Engineer: The target is an ArsR family transcriptional regulator from Nitrososphaerota: MTYRVRISVGGLEIELEGDREFIEEKFSDLSWLDKVLEKIKAHESIKQVELIGEKMSFTEYVDEIEPETHPQRFLTIAYYLHKHEGKDVTYDDVKEYYQRVRWPMPKNLSDVMSDLIKDGYMEEAGRREGKKTFRILRKGIKYVESKFRGEER
The starting binder is a nanobody, numbered sequentially: QVQLQESGGGLVQAGGSLRLSCAVSGSISSIFENGWYRQAPGKQREFVASIDDDGDTKYRDSVKGRFTISRDNAKNTVYLQMNSLKPEDTAVYYCNALERQIGRRIFFKVYWGQGTQVTVSS

Structure prediction before any mutation:
């Protein structure tokens, strides 16, 4: 099983990928990390330390959540935009995020969204710049957070 | 991207010595650290020794003074000299390479060899 751990320090992002036993060993003694940071500080002025453990890029969400079906992928996009940008999703947003991670497009976006609305995961929210927006509901949020392991009540 | 192959394992009597070799190939210019880990039957894999790109070394306490890690950059080979071997050193020994990629973020990825058996008889 491969794990990823991300550390953010002063606008610098460091990510370690490996199996569980390796990750645990590297975090039992942080001298390797201190060495990396020392070399960077010697060549840069770092004014602020910031914890980013709660903020992930969309690609990192995909790697962690691993959505496999189009409904799951739509929900992952909607969840990301809701949590990190505070906004509802459009079909153009879906297309953009599919392209970022190289997912093949479904034949009909509206069919996928329609099924999500029918199942209580999404709702039509309004319009932004003349385009329909859709909002992820609590059921959808919990479904994404469980990594699609069960229905949410 | 990085391939590793261990050699030099075998059967040795307690108090004896072995030298393990780890041939490293592929994207070797990006390697930040090489290491040796070991796994006895029914146990989790454990750290033995490491050497980083500055040549700084680390050792598990139980092997300090007996084991020496080194690297020959011309041959792209990492060594583990194991002296004063004890039965508790019996394990499969794995070498690894920690690759560093620098871009908008610094990304570290570990690669493992297949392992070589070391057996120390009493």
């Amino acid at each position: 099983m491969t794990y990823r751990v991300r550390i953010s320090v002063g606008g610098l992002e460091i990510e370690l990928e490996g199996d569980r036993e390796f990750i645990e060993e590297k975090f039992s003694d942080l001298s390797w990390l201190d060495k990396v940071l020392e070399k960077i500080k010697a060549h840069e002025s770092i004014k602020q330390v910031e914890l980013i453990g709660e903020k992930m890029s969309f690609t990192e969400y995909v790697d962690e959540i691993e959505p496999e079906t189009h409904p799951q992928r739509f929900l992952t996009i909607a969840y990301y935009l809701h949590k990190h940008e505070g906004k509802d999703v459009t079909y153009d947003d879906v297309k953009e995020y599919y392209q970022r991670v190289r997912w093949p497009m479904p034949k009909n976006l509206s069919d996928v969204m329609s099924d999500l609305i029918k199942d209580g995961y999404m709702e039509e929210a309004g319009r932004r710049e003349g385009k329909k927006t859709f909002r992820i509901l609590r059921k959808g949020i919990k479904y994404v957070e469980s990594k699609f392991r069960g229905e949410e009540r | 991207q990085v391939q590793l192959q261990e050699s030099g394992g075998g059967l040795v009597q307690a108090g004896g010595s072995l030298r393990l070799s780890c041939a490293v190939s592929g994207s070797i210019s990006s390697i930040f650290e090489n290491g040796w880990y070991r796994q006895a039957p029914g146990k989790q894999r454990e750290f033995v020794a490491s050497i980083d790109d500055d040549g700084d070394t680390k050792y598990r306490d139980s092997v300090k003074g007996r084991f020496t890690i080194s690297r020959d950059n011309a041959k792209n080979t990492v060594y583990l000299q194991m002296n004063s071997l004890k039965p508790e050193d019996t394990a499969v020994y794995y070498c690894n390479a920690l690759e560093r990629q620098i871009g908008r973020r610094i990304f570290f990825k570990v690669y493992w060899g297949q392992g070589t058996q070391v057996t120390v008889s009493s």
Where does it sit?

Analyst: Its CDR3 pairs backbones with the target's E13 to E17 strand, beside hydrophobic I14, L16, V36 and I40. Its framework covers target F22, and CDR2 aspartates meet target K35 and K39. All structures and outcomes here are predicted, never measured. Each step compares binder swaps with the reference, the best design so far.

Engineer: Are F to Y at position 32 and F to H at 108 harmful or helpful?

Analyst: Very harmful, by prediction. Binder F32, in CDR1, touched target V36, while F108, in CDR3, lay against I14, L16, W32 and V36. No reliable pose emerges, perhaps because both swaps bring polarity to a greasy patch.

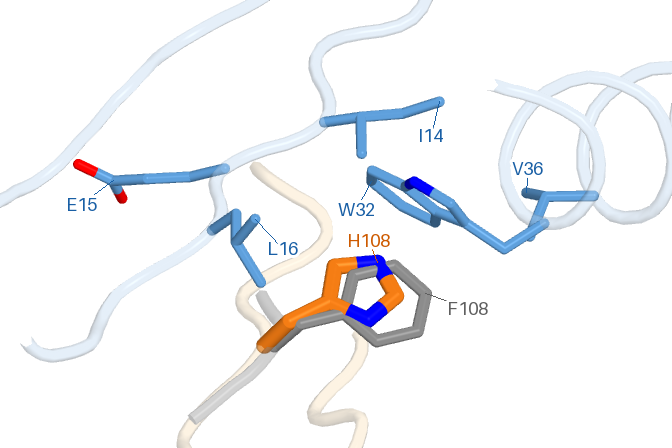
F to H at 108 on the reference pose near target I14, L16, W32 and V36, with the old side chain gray, the new orange and target residues blue. In every panel, a dashed line is a polar contact in that particular model; the text counts only contacts that most of the models share.

Engineer: Do D to R at position 56 and F to V at 108 make a stronger binder?

Analyst: No, a weaker one is predicted, with no dependable pose. Arginine replaces CDR2's salt bridge partner for target K35 with a like charge, and valine may be too short for the hydrophobic patch.

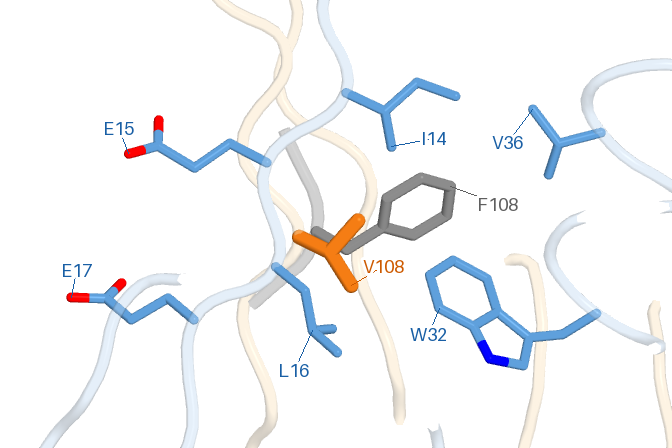
F to V at 108 on the reference pose, near target I14, L16, W32 and V36.

Engineer: With D to S at position 56, L to Y at 98 and I to M at 106, does it bind less well?

Analyst: Yes, far less well in the model, and its placement is uncertain. Serine drops the charge facing target K35, while the CDR3 swaps alter side chains that met target F22, L12, I14 and I40. Any could be responsible.

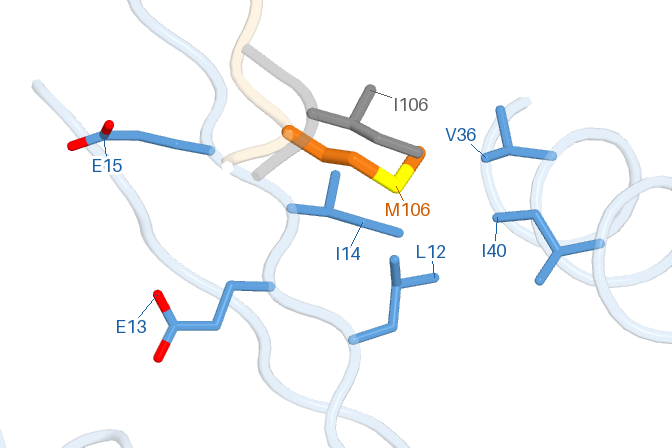
I to M at 106 on the reference pose, near target L12, I14 and I40.

Engineer: Better, worse or tie: R to M at position 100 with F to L at 108?

Analyst: Far better, as predicted, and this becomes the reference. Binder R100 had no stable partner; methionine lies against target V36 and K39, plausibly suiting that nonpolar, positively edged surface. Leucine keeps the backbone bonds to target E15 and E17 and touches L16 and V36. The pose shifts, and the swaps share credit.

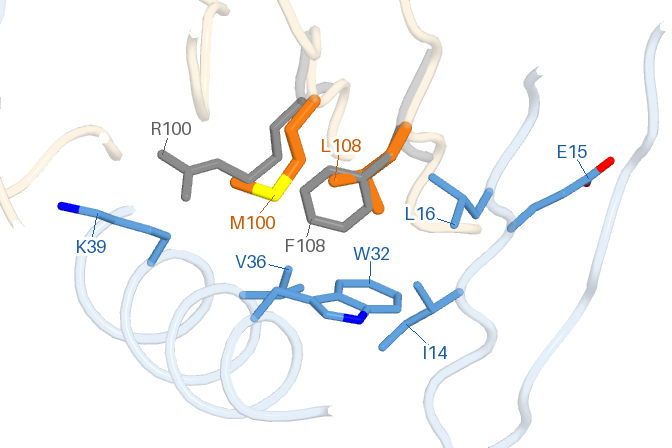
F to L at 108 and R to M at 100, near target L16, V36 and K39.

Engineer: With F to D at position 32 and K to I at 109, would binding suffer?

Analyst: Yes, predicted binding suffers badly, with no credible pose. Binder F32 nestled among target W32, K35, V36 and K39, packing that aspartate probably cannot supply. Isoleucine removes a positive charge beside target E17.

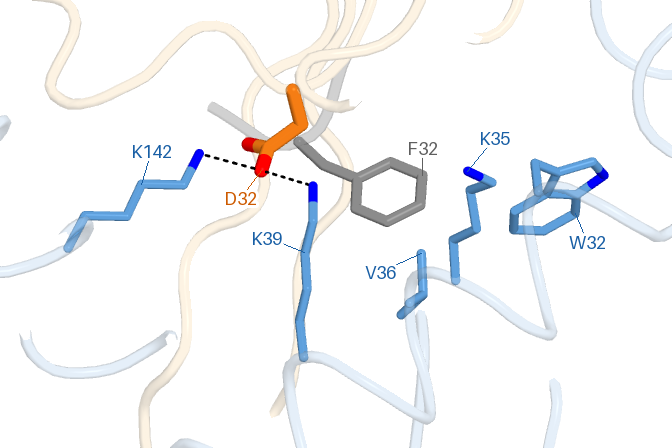
F to D at 32, near target W32, K35, V36 and K39.

Engineer: Do I to L at position 28, I to N at 31 and L to I at 98 harm or help?

Analyst: They harm greatly, the prediction says. The CDR1 swaps lose a glancing touch and a backbone hydrogen bond to target R138. Position 98 still meets target F22, but binder W112 loses its hydrogen bond to D19. These modest losses hardly explain the drop.

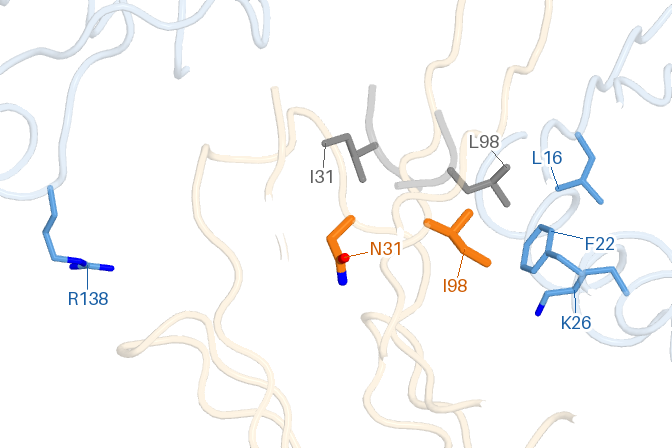
L to I at 98 and I to N at 31, with target F22 and R138.

Engineer: Is it stronger with I to L at position 28 and E to Y at 33?

Analyst: No, it is computed to be weaker. Position 28 again leaves target R138. Tyrosine trades CDR1's salt bridge to target K26 for a hydrogen bond and packing, possibly a poorer match for lysine. Binder V110 also loses its backbone bond to E17.

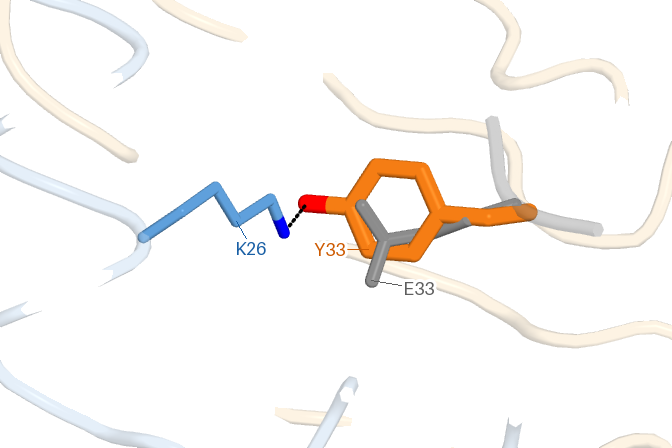
E to Y at 33, beside target K26.

Engineer: Does L to Y at position 108 with K to N at 109 weaken binding?

Analyst: Yes, greatly, in a prediction with no settled pose. Tyrosine may be too bulky and polar where leucine met target L16 and V36, and asparagine removes the charge near E17.

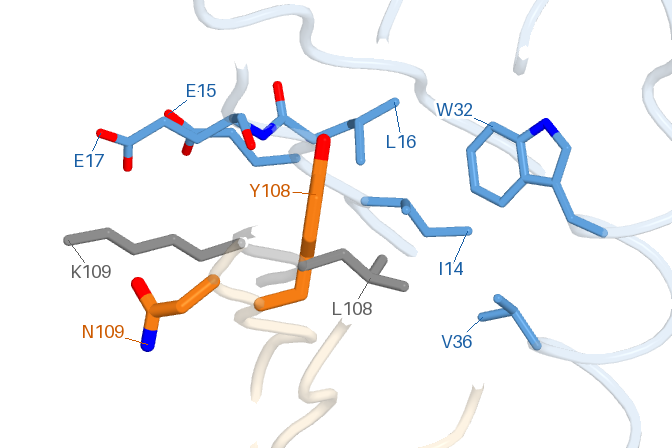
L to Y at 108 and K to N at 109 on the reference pose, near target L16, E17 and V36.

Engineer: How do Q to R at position 101, I to V at 106 and F to R at 107 rank?

Analyst: Better by prediction, giving a new reference. Binder R107 exchanges packing against target E15 for a salt bridge to E66. V106 keeps isoleucine's contacts, and R101, like the glutamine, has no lasting partner. The pose moves, and binder K109 bridges to target E17. Positive charge probably suits this acidic surface.

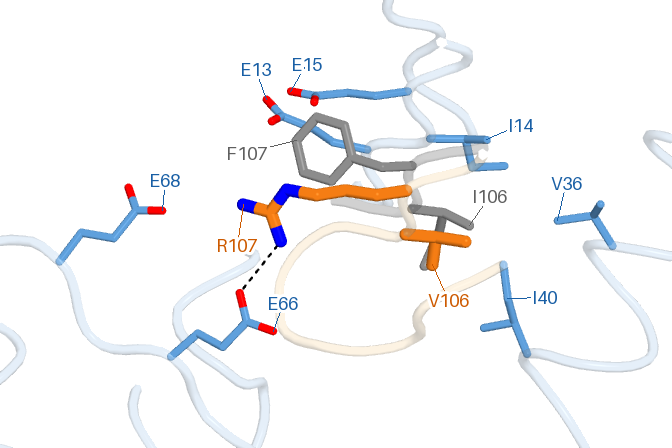
I to V at 106 and F to R at 107, near target I14, I40 and E66.

Engineer: Would restoring V to I at position 106 and L to F at 108 cost binding?

Analyst: Yes, a loss is predicted. Position 106 keeps its partners and phenylalanine adds target I14 and W32, but salt bridges to D29 and E17 vanish, as does binder M100's contact with V36. The larger pair may displace neighbors.

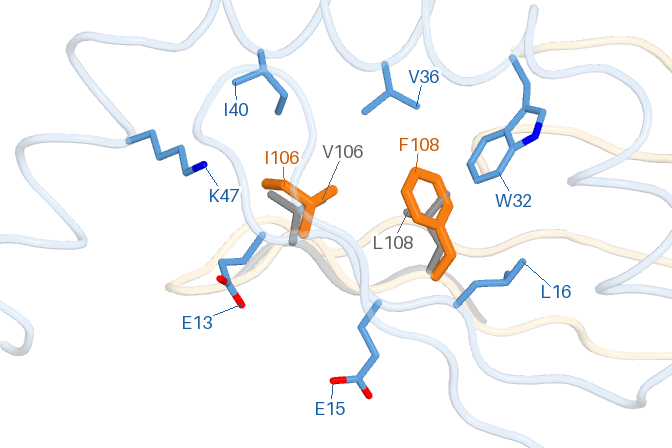
L to F at 108 and V to I at 106, near target L16, W32, V36 and I40.

Engineer: Harmful or helpful: G to S at position 103, R to Y at 105 and V to Y at 110?

Analyst: Severely harmful, the model suggests. Serine loses glycine's backbone bond to target R149. Y105 gives up salt bridges to target E13, E15 and E68. Y110 reaches target K26 but loses the backbone bond to E17, apparently fraying the strand pairing.

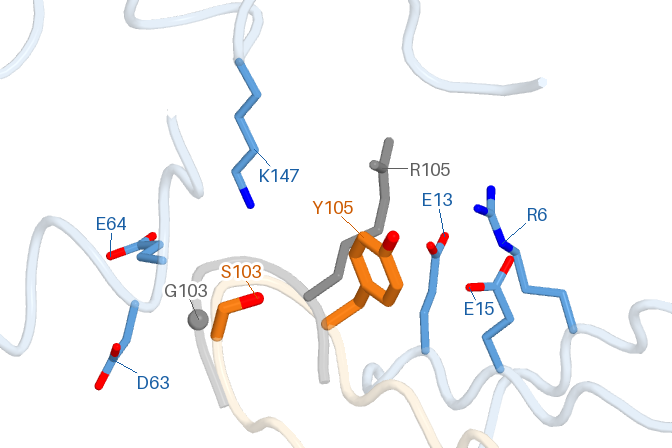
R to Y at 105 and G to S at 103, with target E13, E15 and E64.

Engineer: Do I to E at position 102 and V to L at 110 strengthen binding?

Analyst: No, predicted binding weakens. Glutamate still touches target H43, adding a hydrogen bond, and leucine adds G18. However, the pose shifts, parting binder W112 from target F22 and breaking K109's salt bridge to E17, which may outweigh those gains.

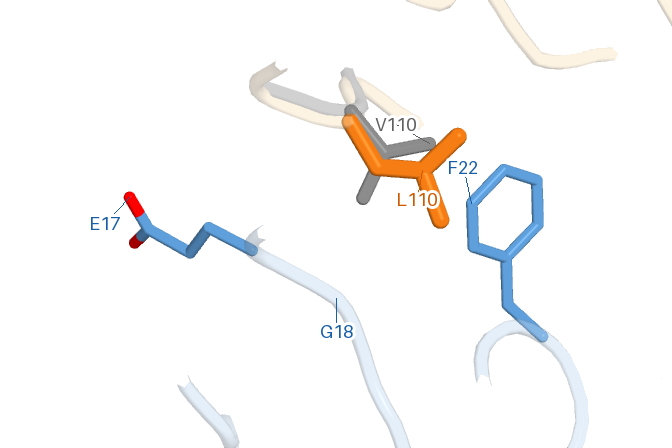
V to L at 110, near target E17, G18 and F22.

Engineer: Does it bind less well with R to K at position 107 and L to T at 108?

Analyst: Yes, far less well is the prediction, without a trustworthy pose. Lysine keeps the charge that paired with target E66, so I suspect threonine more, being short and polar beside L16 and V36.

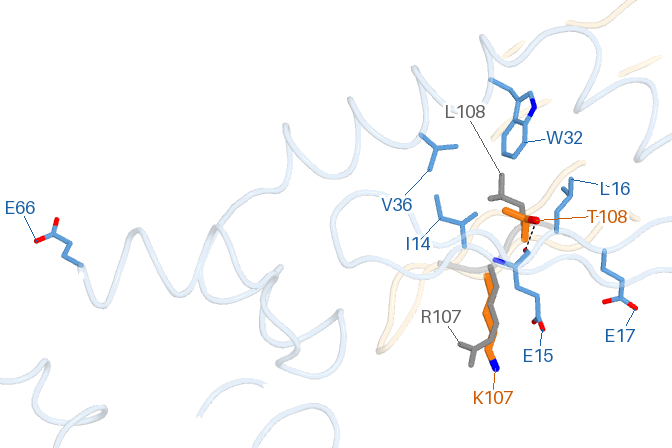
L to T at 108 and R to K at 107, near target L16, V36 and E66.

Engineer: Where do S to N at position 30 and E to P at 99 leave it?

Analyst: Ahead in the prediction, so this is now the reference. Neither position holds a target contact, before or after. Binder R101 gains bonds to target E66 and the D63 backbone, while L108 leaves L16 and V36. Proline might stiffen CDR3, but the contacts don't settle the cause.

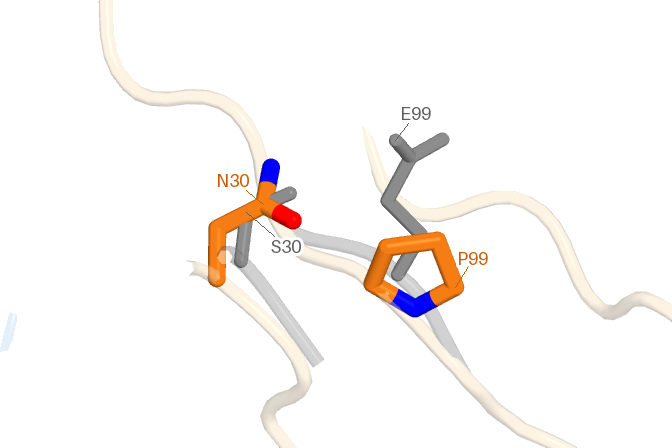
E to P at 99 and S to N at 30, with no target residue close enough to draw.

Engineer: With R to K at position 101 and G to Y at 103, would binding suffer?

Analyst: Yes, it is expected to. Lysine keeps arginine's partners, target D63 and E66. Tyrosine touches target E64 but loses the R149 bond, and binder R104's salt bridge to E68 breaks. This turn may need glycine's flexibility.

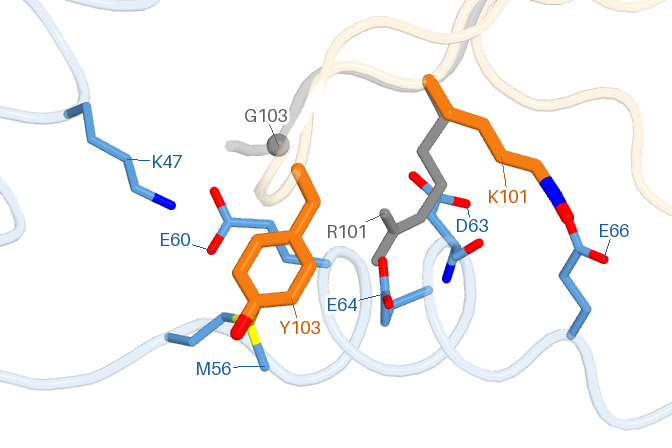
G to Y at 103 and R to K at 101, near target D63, E64 and E66.

Engineer: Are D to G at position 56 and G to R at 103 harmful or helpful?

Analyst: Harmful, going by the prediction. Glycine merely brushes target K35, where aspartate formed a salt bridge. R103 finds no steady partner, and the bonds to target R149 and E68 disappear again.

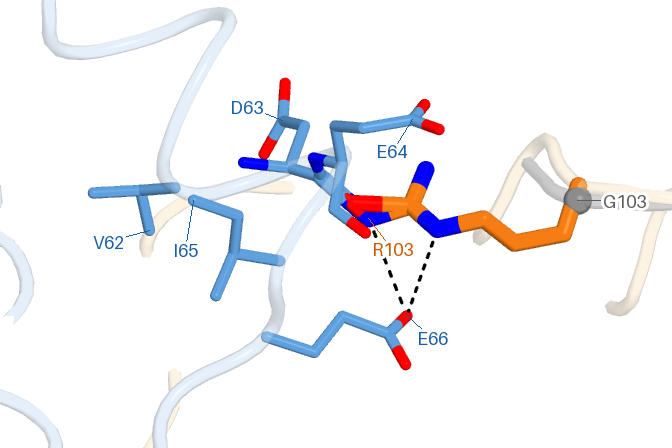
G to R at 103, near target D63, E64 and E66.

Engineer: Do N to F at position 96, R to K at 101 and V to M at 106 give a stronger binder?

Analyst: No, the model rates it weaker. Phenylalanine turns a faint touch on target F22 into packing, and methionine keeps valine's partners. But binder K101 loses target D63 and E66, and G103 loses R149, suggesting a disturbed loop.

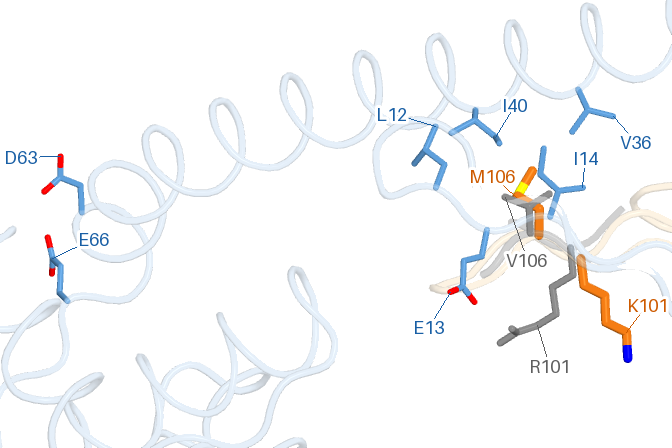
V to M at 106 and R to K at 101, near target I14, I40, D63 and E66.

Engineer: With K to R at position 58, L to Y at 98 and M to A at 100, does it bind less well?

Analyst: Yes, predicted binding falls steeply. Binder R58 keeps salt bridges to target E25 and D29 but approaches positive K26. Y98 trades target L16 for K26, alanine abandons V36 and K39, and the pose shifts. Lost hydrophobic packing probably contributes.

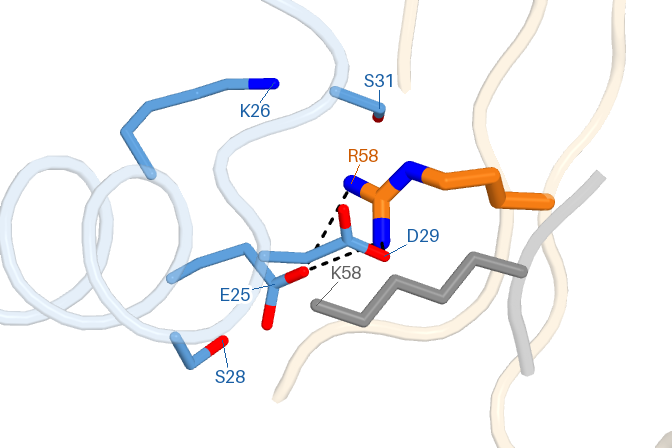
K to R at 58, near target E25, K26 and D29.

Engineer: Which design is best overall?

Analyst: The one carrying N30, P99, M100, R101, V106, R107 and L108. It has a confident modelled interface and is predicted to bind far better than the start: QVQLQESGGGLVQAGGSLRLSCAVSGSISNIFENGWYRQAPGKQREFVASIDDDGDTKYRDSVKGRFTISRDNAKNTVYLQMNSLKPEDTAVYYCNALPMRIGRRVRLKVYWGQGTQVTVSS

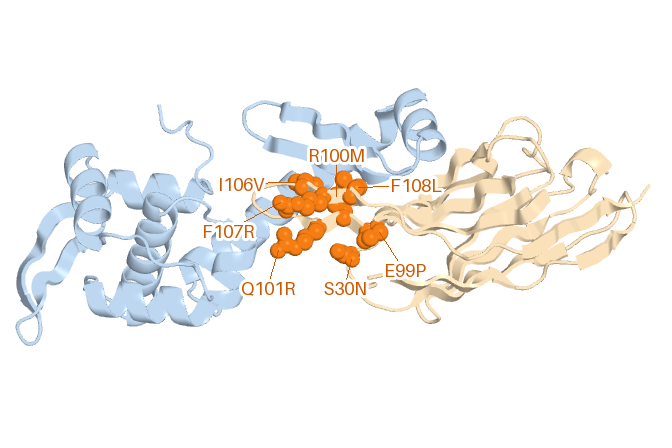
The final complex, target pale blue and binder pale orange, with changed side chains as orange spheres.

Engineer: What does this target want from a binder?

Analyst: The predictions favor a CDR3 paired with the target's E13 to E17 strand through binder V106, L108 and V110. They favor hydrophobic F32, L98, M100 and I102 against the target's helices, with framework Y37 and W112 covering F22. Binder R101, R104, R105, R107 and K109 suit the target's glutamates, while E33 and the CDR2 aspartates suit its K26, K35 and K39. Since the swaps came in groups, individual preferences are inferred, but the predictions argue against polar or very short side chains at 108, replacing G103, enlarging V110 and removing paired charges.